# Design review: a minibinder for a PFL_4695 family protein

The binder covers a largely hydrophobic surface, edged with charged side chains, on an integrating conjugative element protein of the PFL_4695 family from the Azotobacter group.

Target sequence: MTAMILMNTWRRRMLCCVLAGLLPACTSVGPGPGERQSERPKQAASLAPWEAEMLPVVSWSLSPGPVESRAIDAPGLRPVFLVGDDSLSRSWLRLRRDRLRRLNALGLVVNVASPAGLAELRRLAEGLRLIPVTGDDLAALLGFSHYPVLVTSTYIEQ

Starting minibinder, 87 residues: SRRERRRRILLRLALRRFAQRGIFRLLLALLFPGIPMSAAERAEIYADIRRKINEDARREYGLEDDNDEDADDAIDEFEAYAREALA

Structure prediction before any mutation:
């Protein structure tokens, strides 16, 4: 089943629920049983051992290059930006990071070969969350083929 | 424990697939936080992830699918990680 068919069906269903004023029944469920806690509490976020297993990330439909600004209609989408470990992405991050911080945009690192490359991007993007993940499905859904790019519910821009 | 080791392997495989193959429906739900998933949609996503990580576990580690509970526990932990990382 293609992403376009799934997106259209999903969007229509969600809009109907909102317009009818209905909430899904699952939102009225009270708190479930307490989540079983790990024997080792804590851990703020040391994700580095698992991240090595996630690399490399390659996005087969995406490459560094220009992106034309345009309006889109993606209701509910949080602000998201896509970067790779290339020099165009690094320069773009330096230029845009204050705007990305103001939007609380989530960063997807869609092409990164190594943990060192990811760490360098995180230094450039201080104050922003970066996760390594392919961008191929999102790019197909929204119709773009290049990064760096910022995407919100109403626009795509470089 | 042996069960705990299996669950950690399945968690690693889920993280890798999320990064490299984009478990698309879960990523989409996380990128559109204002639109809730139905219980049926969530169940379909869990079944797909379970099938894929069990397949990888058999191929790469020789692990058999002998307990859906271990896979579901790993997927719960993966989802908690993904939601925290994307928060």
């Amino acid at each position: 089943m293609t992403a376009m068919i799934l997106m259209n069906t999903w969007r229509r269903r969600m809009l109907c629920c909102v317009l009818a004023g209905l909430l899904p029944a699952c939102t009225s469920v009270g708190p479930g049983p307490g989540e079983r806690q790990s024997e080792r509490p804590k851990q703020a976020a040391s994700l580095a051992p698992w991240e090595a297993e996630m690399l490399p990330v390659v996005s087969w439909s995406l490459s560094p290059g220009p992106v034309e600004s345009r309006a889109i209609d993606a209701p509910g989408l949080r602000p998201v930006f896509l970067v790779g470990d290339d020099s165009l992405s690094r320069s773009w991050l330096r230029l845009r990071r204050d705007r990305l911080r103001r939007l609380n945009a989530l960063g997807l690192v869609v092409n990164v070969a190594s943990p060192a490359g990811l760490a360098e991007l995180r230094r450039l993007a201080e104050g922003l969350r970066l996760i390594p993940v392919t961008g191929d499905d999102l790019a197909a859904l929204l119709g773009f083929s290049h990064y760096p790019v910022l995407v919100t519910s109403t626009y795509i821009e470089q | 424990s042996r069960r705990e080791r299996r669950r950690r392997i399945l968690l690693r495989l889920a993280l890798r697939r999320f990064a490299q193959r984009g478990i698309f429906r879960l990523l989409l739900a996380l990128l559109f936080p204002g639109i809730p998933m139905s219980a049926a949609e969530r169940a379909e996503i869990y079944a797909d992830i379970r099938r894929k990580i069990n397949e990888d576990a058999r191929r790469e580690y020789g692990l058999e699918d002998d307990n859906d509970e271990d896979a579901d526990d790993a997927i719960d932990e993966f989802e908690a990680y993904a939601r925290e990382a994307l928060a």

Binder helix 1 lies against target Trp50 and Met54. Helix 2 and the following loop cover target Leu6, Trp10 and the loop from Pro75 to Arg78, while helix 4 reaches target Leu47, Leu106 and Arg129. All structures and binding outcomes here are computed predictions, not measurements. Each design is built from and compared with the current lead, initially the starting sequence.

## 1. p.Arg12Val + p.Phe32Val

With p.Arg12Val + p.Phe32Val, predicted binding is essentially unchanged, and the current lead stays. Binder Val12 still meets target Trp50 and Glu53. Val32 keeps target Gly76 and Leu77 but gives up Trp10 and Pro75. The pose shifts, and binder Glu41 loses its salt bridge to target Arg13. Neither large side chain appears indispensable.

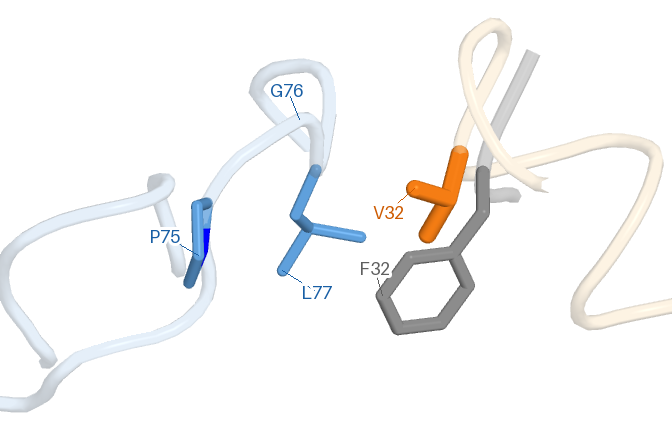
The p.Phe32Val site, with the old binder laid onto the new pose, shows the old side chain in gray, the new in orange, and target Pro75, Gly76 and Leu77 in blue. Throughout, dashed lines are the polar contacts of just the one model drawn; the discussion ignores those that don't recur across predictions.

## 2. p.Phe24Met + p.Leu30Val + p.Phe32Val

The combination p.Phe24Met + p.Leu30Val + p.Phe32Val is expected to hurt badly, and the binder cannot be placed reliably. In the current lead, Phe24 rests against target Leu6 and Asp137, while Leu30 only grazes target Arg78. Since Val32 is tolerated in design 1, losing the ring at position 24 is a plausible cause, though it is not tested alone.

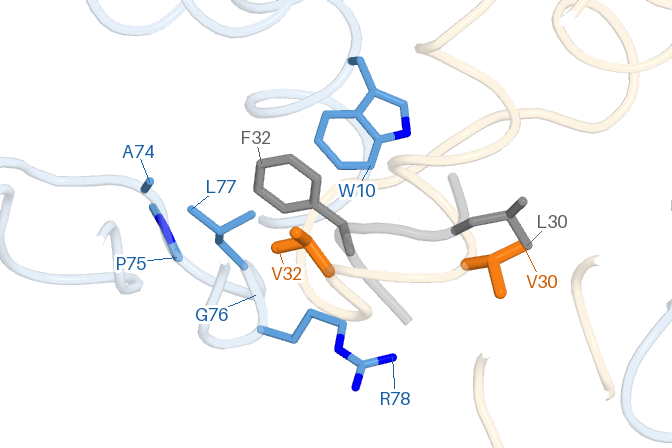
Mutations p.Phe32Val and p.Leu30Val are overlaid on the earlier pose near target Trp10, Leu77 and Arg78.

## 3. p.Arg16Asp + p.Ala19Leu

For p.Arg16Asp + p.Ala19Leu, the predicted effect is strongly negative, with no dependable pose. Binder Ala19 sits against target Met54 and forms a backbone hydrogen bond with target Thr134, an approach that may leave little room for leucine. Binder Arg16 lies at the edge of target Glu53, so aspartate could add charge repulsion.

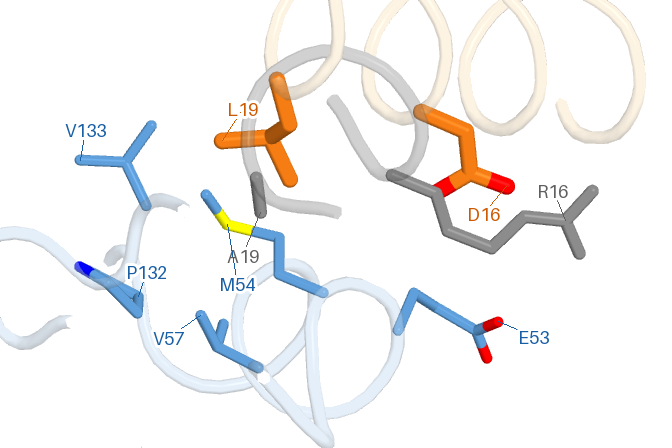
Mutations p.Ala19Leu and p.Arg16Asp are overlaid on the earlier pose beside target Glu53, Met54 and Val133.

## 4. p.Arg21Gln + p.Phe32Leu + p.Leu86Trp

After p.Arg21Gln + p.Phe32Leu + p.Leu86Trp, predicted binding is greatly reduced. Binder Leu32 retains only target Gly76, and position 21 remains marginal. Trp86 adds target Ile131, but the pose shifts, separating binder Leu31 from target Leu138 and binder Pro33 from target Arg78. The losses around the target loop may outweigh the gains along binder helix 4.

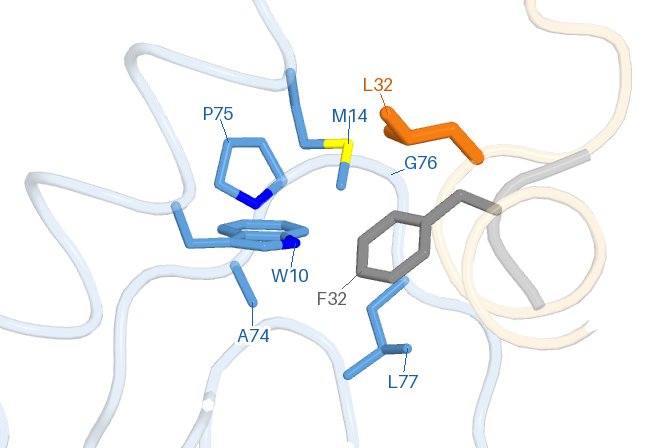
Mutation p.Phe32Leu is shown with target Trp10, Met14 and Ala74 to Leu77.

## 5. p.Arg12Leu + p.Leu15Ala

The pair p.Arg12Leu + p.Leu15Ala is expected to hurt. Binder Leu12 keeps target Trp50 and Glu53, whereas Ala15 touches Trp50 but no longer reaches target Met54. The binder shifts and trades contacts, gaining a salt bridge from its Arg16 to target Glu53. Thinner hydrophobic packing at position 15 is the likelier culprit.

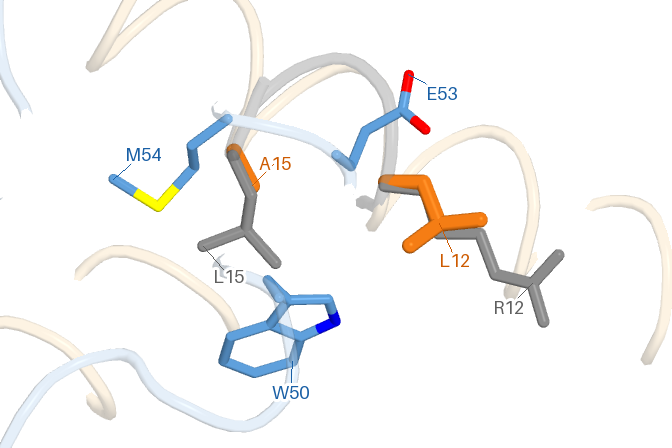
Target Trp50, Glu53 and Met54 flank p.Leu15Ala and p.Arg12Leu, with the old binder laid onto the new pose.

## 6. p.Arg16Thr + p.Leu31Phe + p.Phe32Tyr

Introducing p.Arg16Thr + p.Leu31Phe + p.Phe32Tyr has a large negative predicted effect and leaves the pose uncertain. Binder Leu31 normally touches target Leu138 while its backbone hydrogen-bonds to that of target Arg78, and Phe32 covers the same target loop. Extra bulk at these neighboring positions may disturb the backbone pairing. The replaced Arg16 is only peripheral.

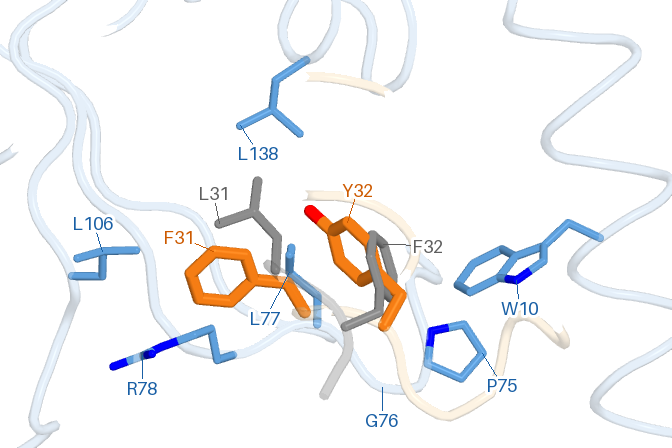
Mutations p.Phe32Tyr and p.Leu31Phe are overlaid on the earlier pose among target Trp10, Arg78 and Leu138.

## 7. p.Leu15Val + p.Pro36Phe

With p.Leu15Val + p.Pro36Phe, predicted binding is sharply reduced. The binder adopts a different pose, in which Val15 meets target Trp50 and Glu53 but misses Met54, as alanine does in design 5. Position 36 has no stable target contact before or after, although removing proline could reshape the binder loop.

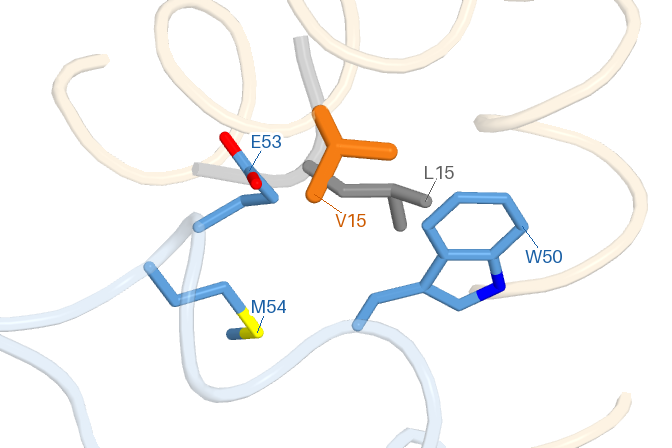
Target Trp50, Glu53 and Met54 appear beside p.Leu15Val, with the old binder laid onto the new pose.

## 8. p.Gln20Met + p.Leu27Ile + p.Ala87Gln

Together, p.Gln20Met + p.Leu27Ile + p.Ala87Gln are expected to hurt severely. Binder Gln20 hydrogen-bonds to the target backbone at Met54 and Pro56. Methionine lacks the amide for this and merely brushes target Thr134 in a shifted pose. Positions 27 and 87 have only faint contacts to lose, which suggests, without proving, that the missing amide matters.

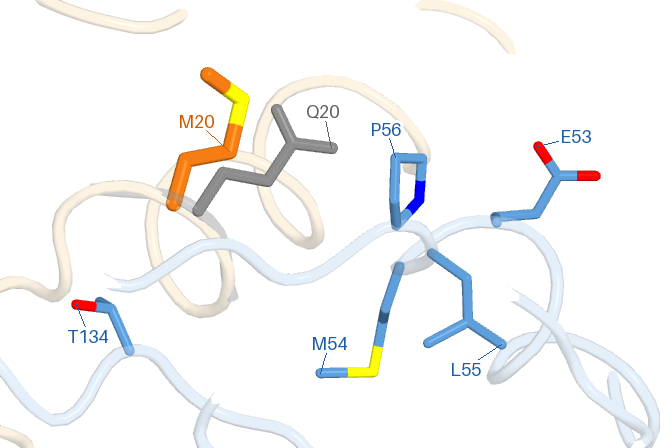
Mutation p.Gln20Met is shown with target Met54, Pro56 and Thr134.

## 9. p.Leu31Trp + p.Phe32Val + p.Ile35Met

The predicted effect of p.Leu31Trp + p.Phe32Val + p.Ile35Met is strongly negative, and no credible complex forms in the model. Tryptophan may be too large for the space that binder Leu31 occupies by target Arg78 and Leu138. Replacing binder Ile35, which leans on target Met14, could also contribute.

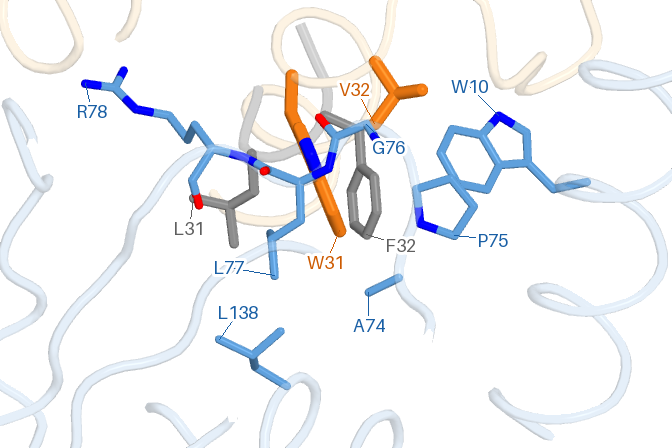
Mutations p.Leu31Trp and p.Phe32Val are overlaid on the earlier pose near target Trp10, Arg78 and Leu138.

## 10. p.Leu31His + p.Glu84Pro + p.Leu86Tyr

For p.Leu31His + p.Glu84Pro + p.Leu86Tyr, predicted binding is heavily reduced, with no trustworthy placement. Histidine brings polarity to where binder Leu31 meets target Leu138. Proline could distort helix 4, where Glu84 and Leu86 make backbone hydrogen bonds to target Arg129 and Arg78, respectively. The contribution of tyrosine cannot be separated from these.

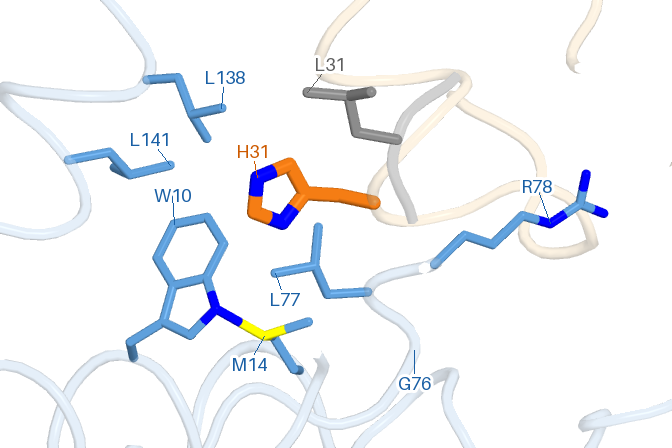
Mutation p.Leu31His is shown among target Leu77, Arg78, Leu138 and Leu141.

## 11. p.Ala19Lys + p.Leu31Met

Combining p.Ala19Lys + p.Leu31Met is expected to hurt greatly, and the pose is unresolved. Both original residues pair their backbones with the target's, Ala19 at target Thr134 and Leu31 at target Arg78. Longer side chains may obstruct either close approach.

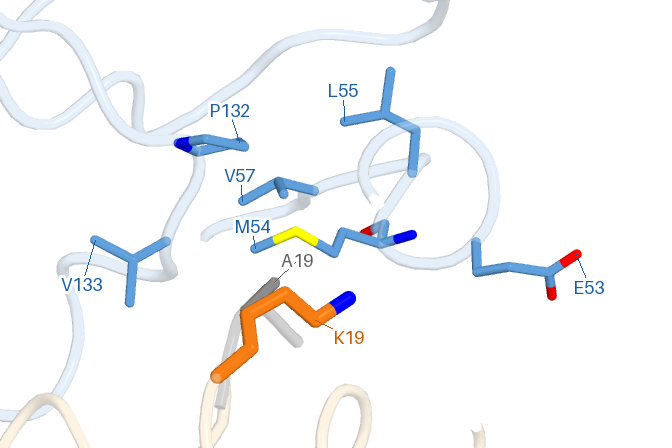
Mutation p.Ala19Lys is overlaid on the earlier pose beside target Met54, Val57 and Val133.

## 12. p.Ile23Phe + p.Ala29Phe

With p.Ile23Phe + p.Ala29Phe, predicted binding is improved, and this design becomes the current lead. Binder Ala29 has no lasting target contact, whereas Phe29 reaches target Trp10, whose broad indole ring suits an aromatic partner. Position 23 makes no consistent contact with either side chain. Phe29 is therefore the likelier source of the gain, but both mutations carry forward.

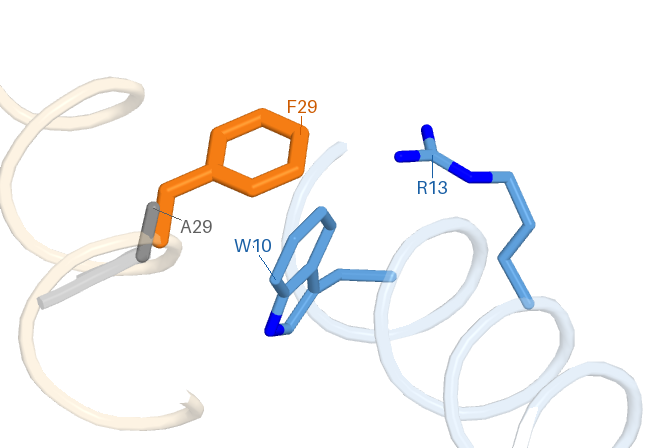
Mutation p.Ala29Phe is shown with target Trp10 and Arg13.

## 13. p.Gly22Val + p.Phe29Arg

The pair p.Gly22Val + p.Phe29Arg has a strongly negative predicted effect, without a reliable pose. Arginine removes the ring facing target Trp10 and would bring positive charge near target Arg13. Valine may also strain the binder loop where Gly22 skims target Thr134.

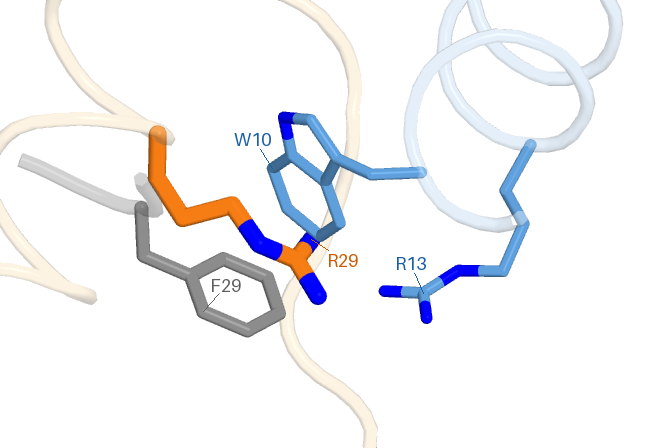
Mutation p.Phe29Arg is overlaid on the earlier pose next to target Trp10 and Arg13.

## 14. p.Ala19Glu + p.Ile35Met

After p.Ala19Glu + p.Ile35Met, predicted binding is much reduced and the binder's position is uncertain. Like leucine and lysine, glutamate may crowd the site of binder Ala19 by target Met54 and Thr134. However, Ile35 contacts target Trp10, Met14 and Cys17 in the current lead, so its replacement may share the blame.

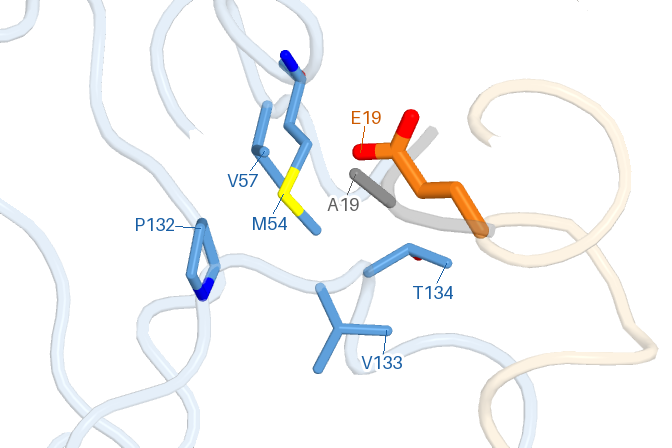
Mutation p.Ala19Glu is overlaid on the earlier pose near target Met54, Val133 and Thr134.

## 15. p.Leu31Val + p.Ala87Gly

The combination p.Leu31Val + p.Ala87Gly is expected to help, and both mutations enter the current lead. Binder Val31 keeps the backbone bond to target Arg78 and exchanges target Leu138 for Leu77 and Val80. Binder Leu27 now reaches target Asp137 and Leu138, and binder Leu30 reaches target Leu106, suggesting that the smaller residue lets helix 2 settle closer. Gly87 loses alanine's backbone hydrogen bond to target Arg129, so valine seems the likelier contributor.

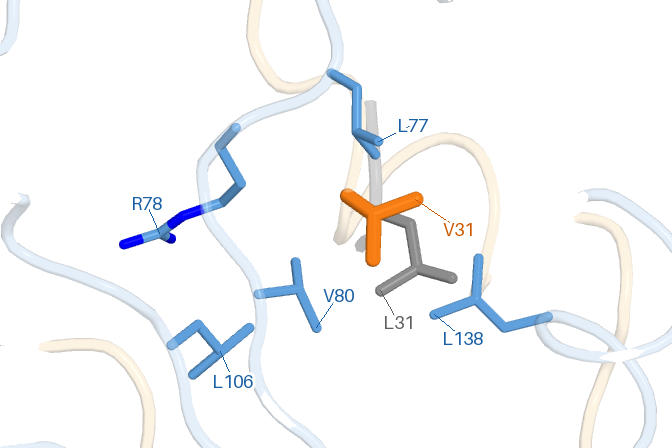
Mutation p.Leu31Val is shown among target Leu77, Arg78, Val80, Leu106 and Leu138.

## 16. p.Arg21Gly + p.Leu86Phe + p.Gly87Ala

For p.Arg21Gly + p.Leu86Phe + p.Gly87Ala, the predicted effect is positive, making this the current lead. Binder Phe86 keeps leucine's contacts with target Leu106 and Ile131, and both it and the restored Ala87 gain backbone hydrogen bonds to target Arg78. Position 21 stays peripheral.

As the pose shifts, helix 2 gains packing against target Leu6, Arg13 and Leu138, while helix 1 loses some contacts, including the bond from Gln20 to target Met54. Better seating of helix 2 and the C-terminus may explain the gain, but no mutation is isolated.

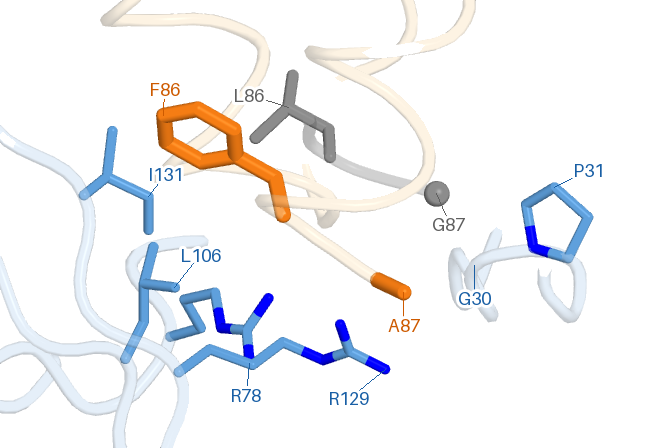
Mutations p.Leu86Phe and p.Gly87Ala are shown with target Arg78, Leu106, Arg129 and Ile131.

## Overall assessment

Design 16 ranks best, with predicted binding greatly improved over the start. Its net change is p.Arg21Gly + p.Ile23Phe + p.Ala29Phe + p.Leu31Val + p.Leu86Phe.

Final sequence: SRRERRRRILLRLALRRFAQGGFFRLLLFLVFPGIPMSAAERAEIYADIRRKINEDARREYGLEDDNDEDADDAIDEFEAYAREAFA

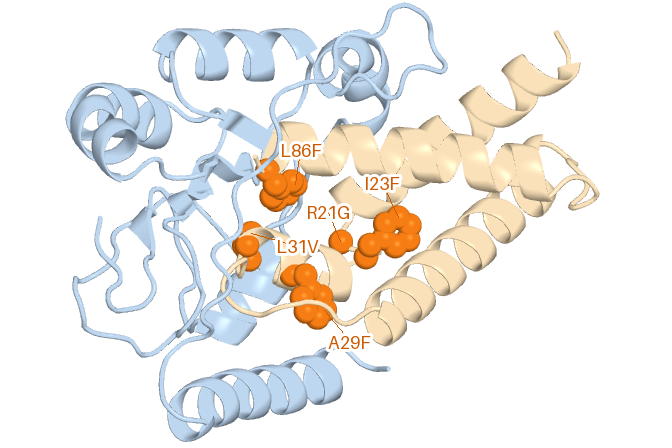
The whole final complex is shown with the target in pale blue, the binder in pale orange and side chains that differ from the start as orange spheres.

## What this target wants from a binder

The predictions favor broad hydrophobic coverage around target Trp10. In the confidently modelled final complex, binder Leu28, Phe29, Phe32 and Ile35 gather on that residue, while Phe24 spans target Leu6, Met7, Asp137 and Leu138. On helix 1, leucine at position 15 appears preferable because it reaches both target Trp50 and Met54.

Where the backbones pair, the predictions favor compact side chains: binder Ala19 opposite target Thr134, and binder Val31 opposite target Arg78. At the C-terminus, they favor a design with Phe86 over target Leu106 and Ile131 and backbone bonds to target Arg78. Binder Arg12, Glu41 and Glu84 add salt bridges to target Glu53, Arg13 and Arg129, respectively, although design 1 suggests some latitude at the first two.

Because every design combines mutations, the cautions are inferences. The predictions disfavor designs that enlarge position 19, shorten Leu15, replace Gln20 or Phe24 with methionine, put arginine at position 29, or place a ring or methionine at position 31.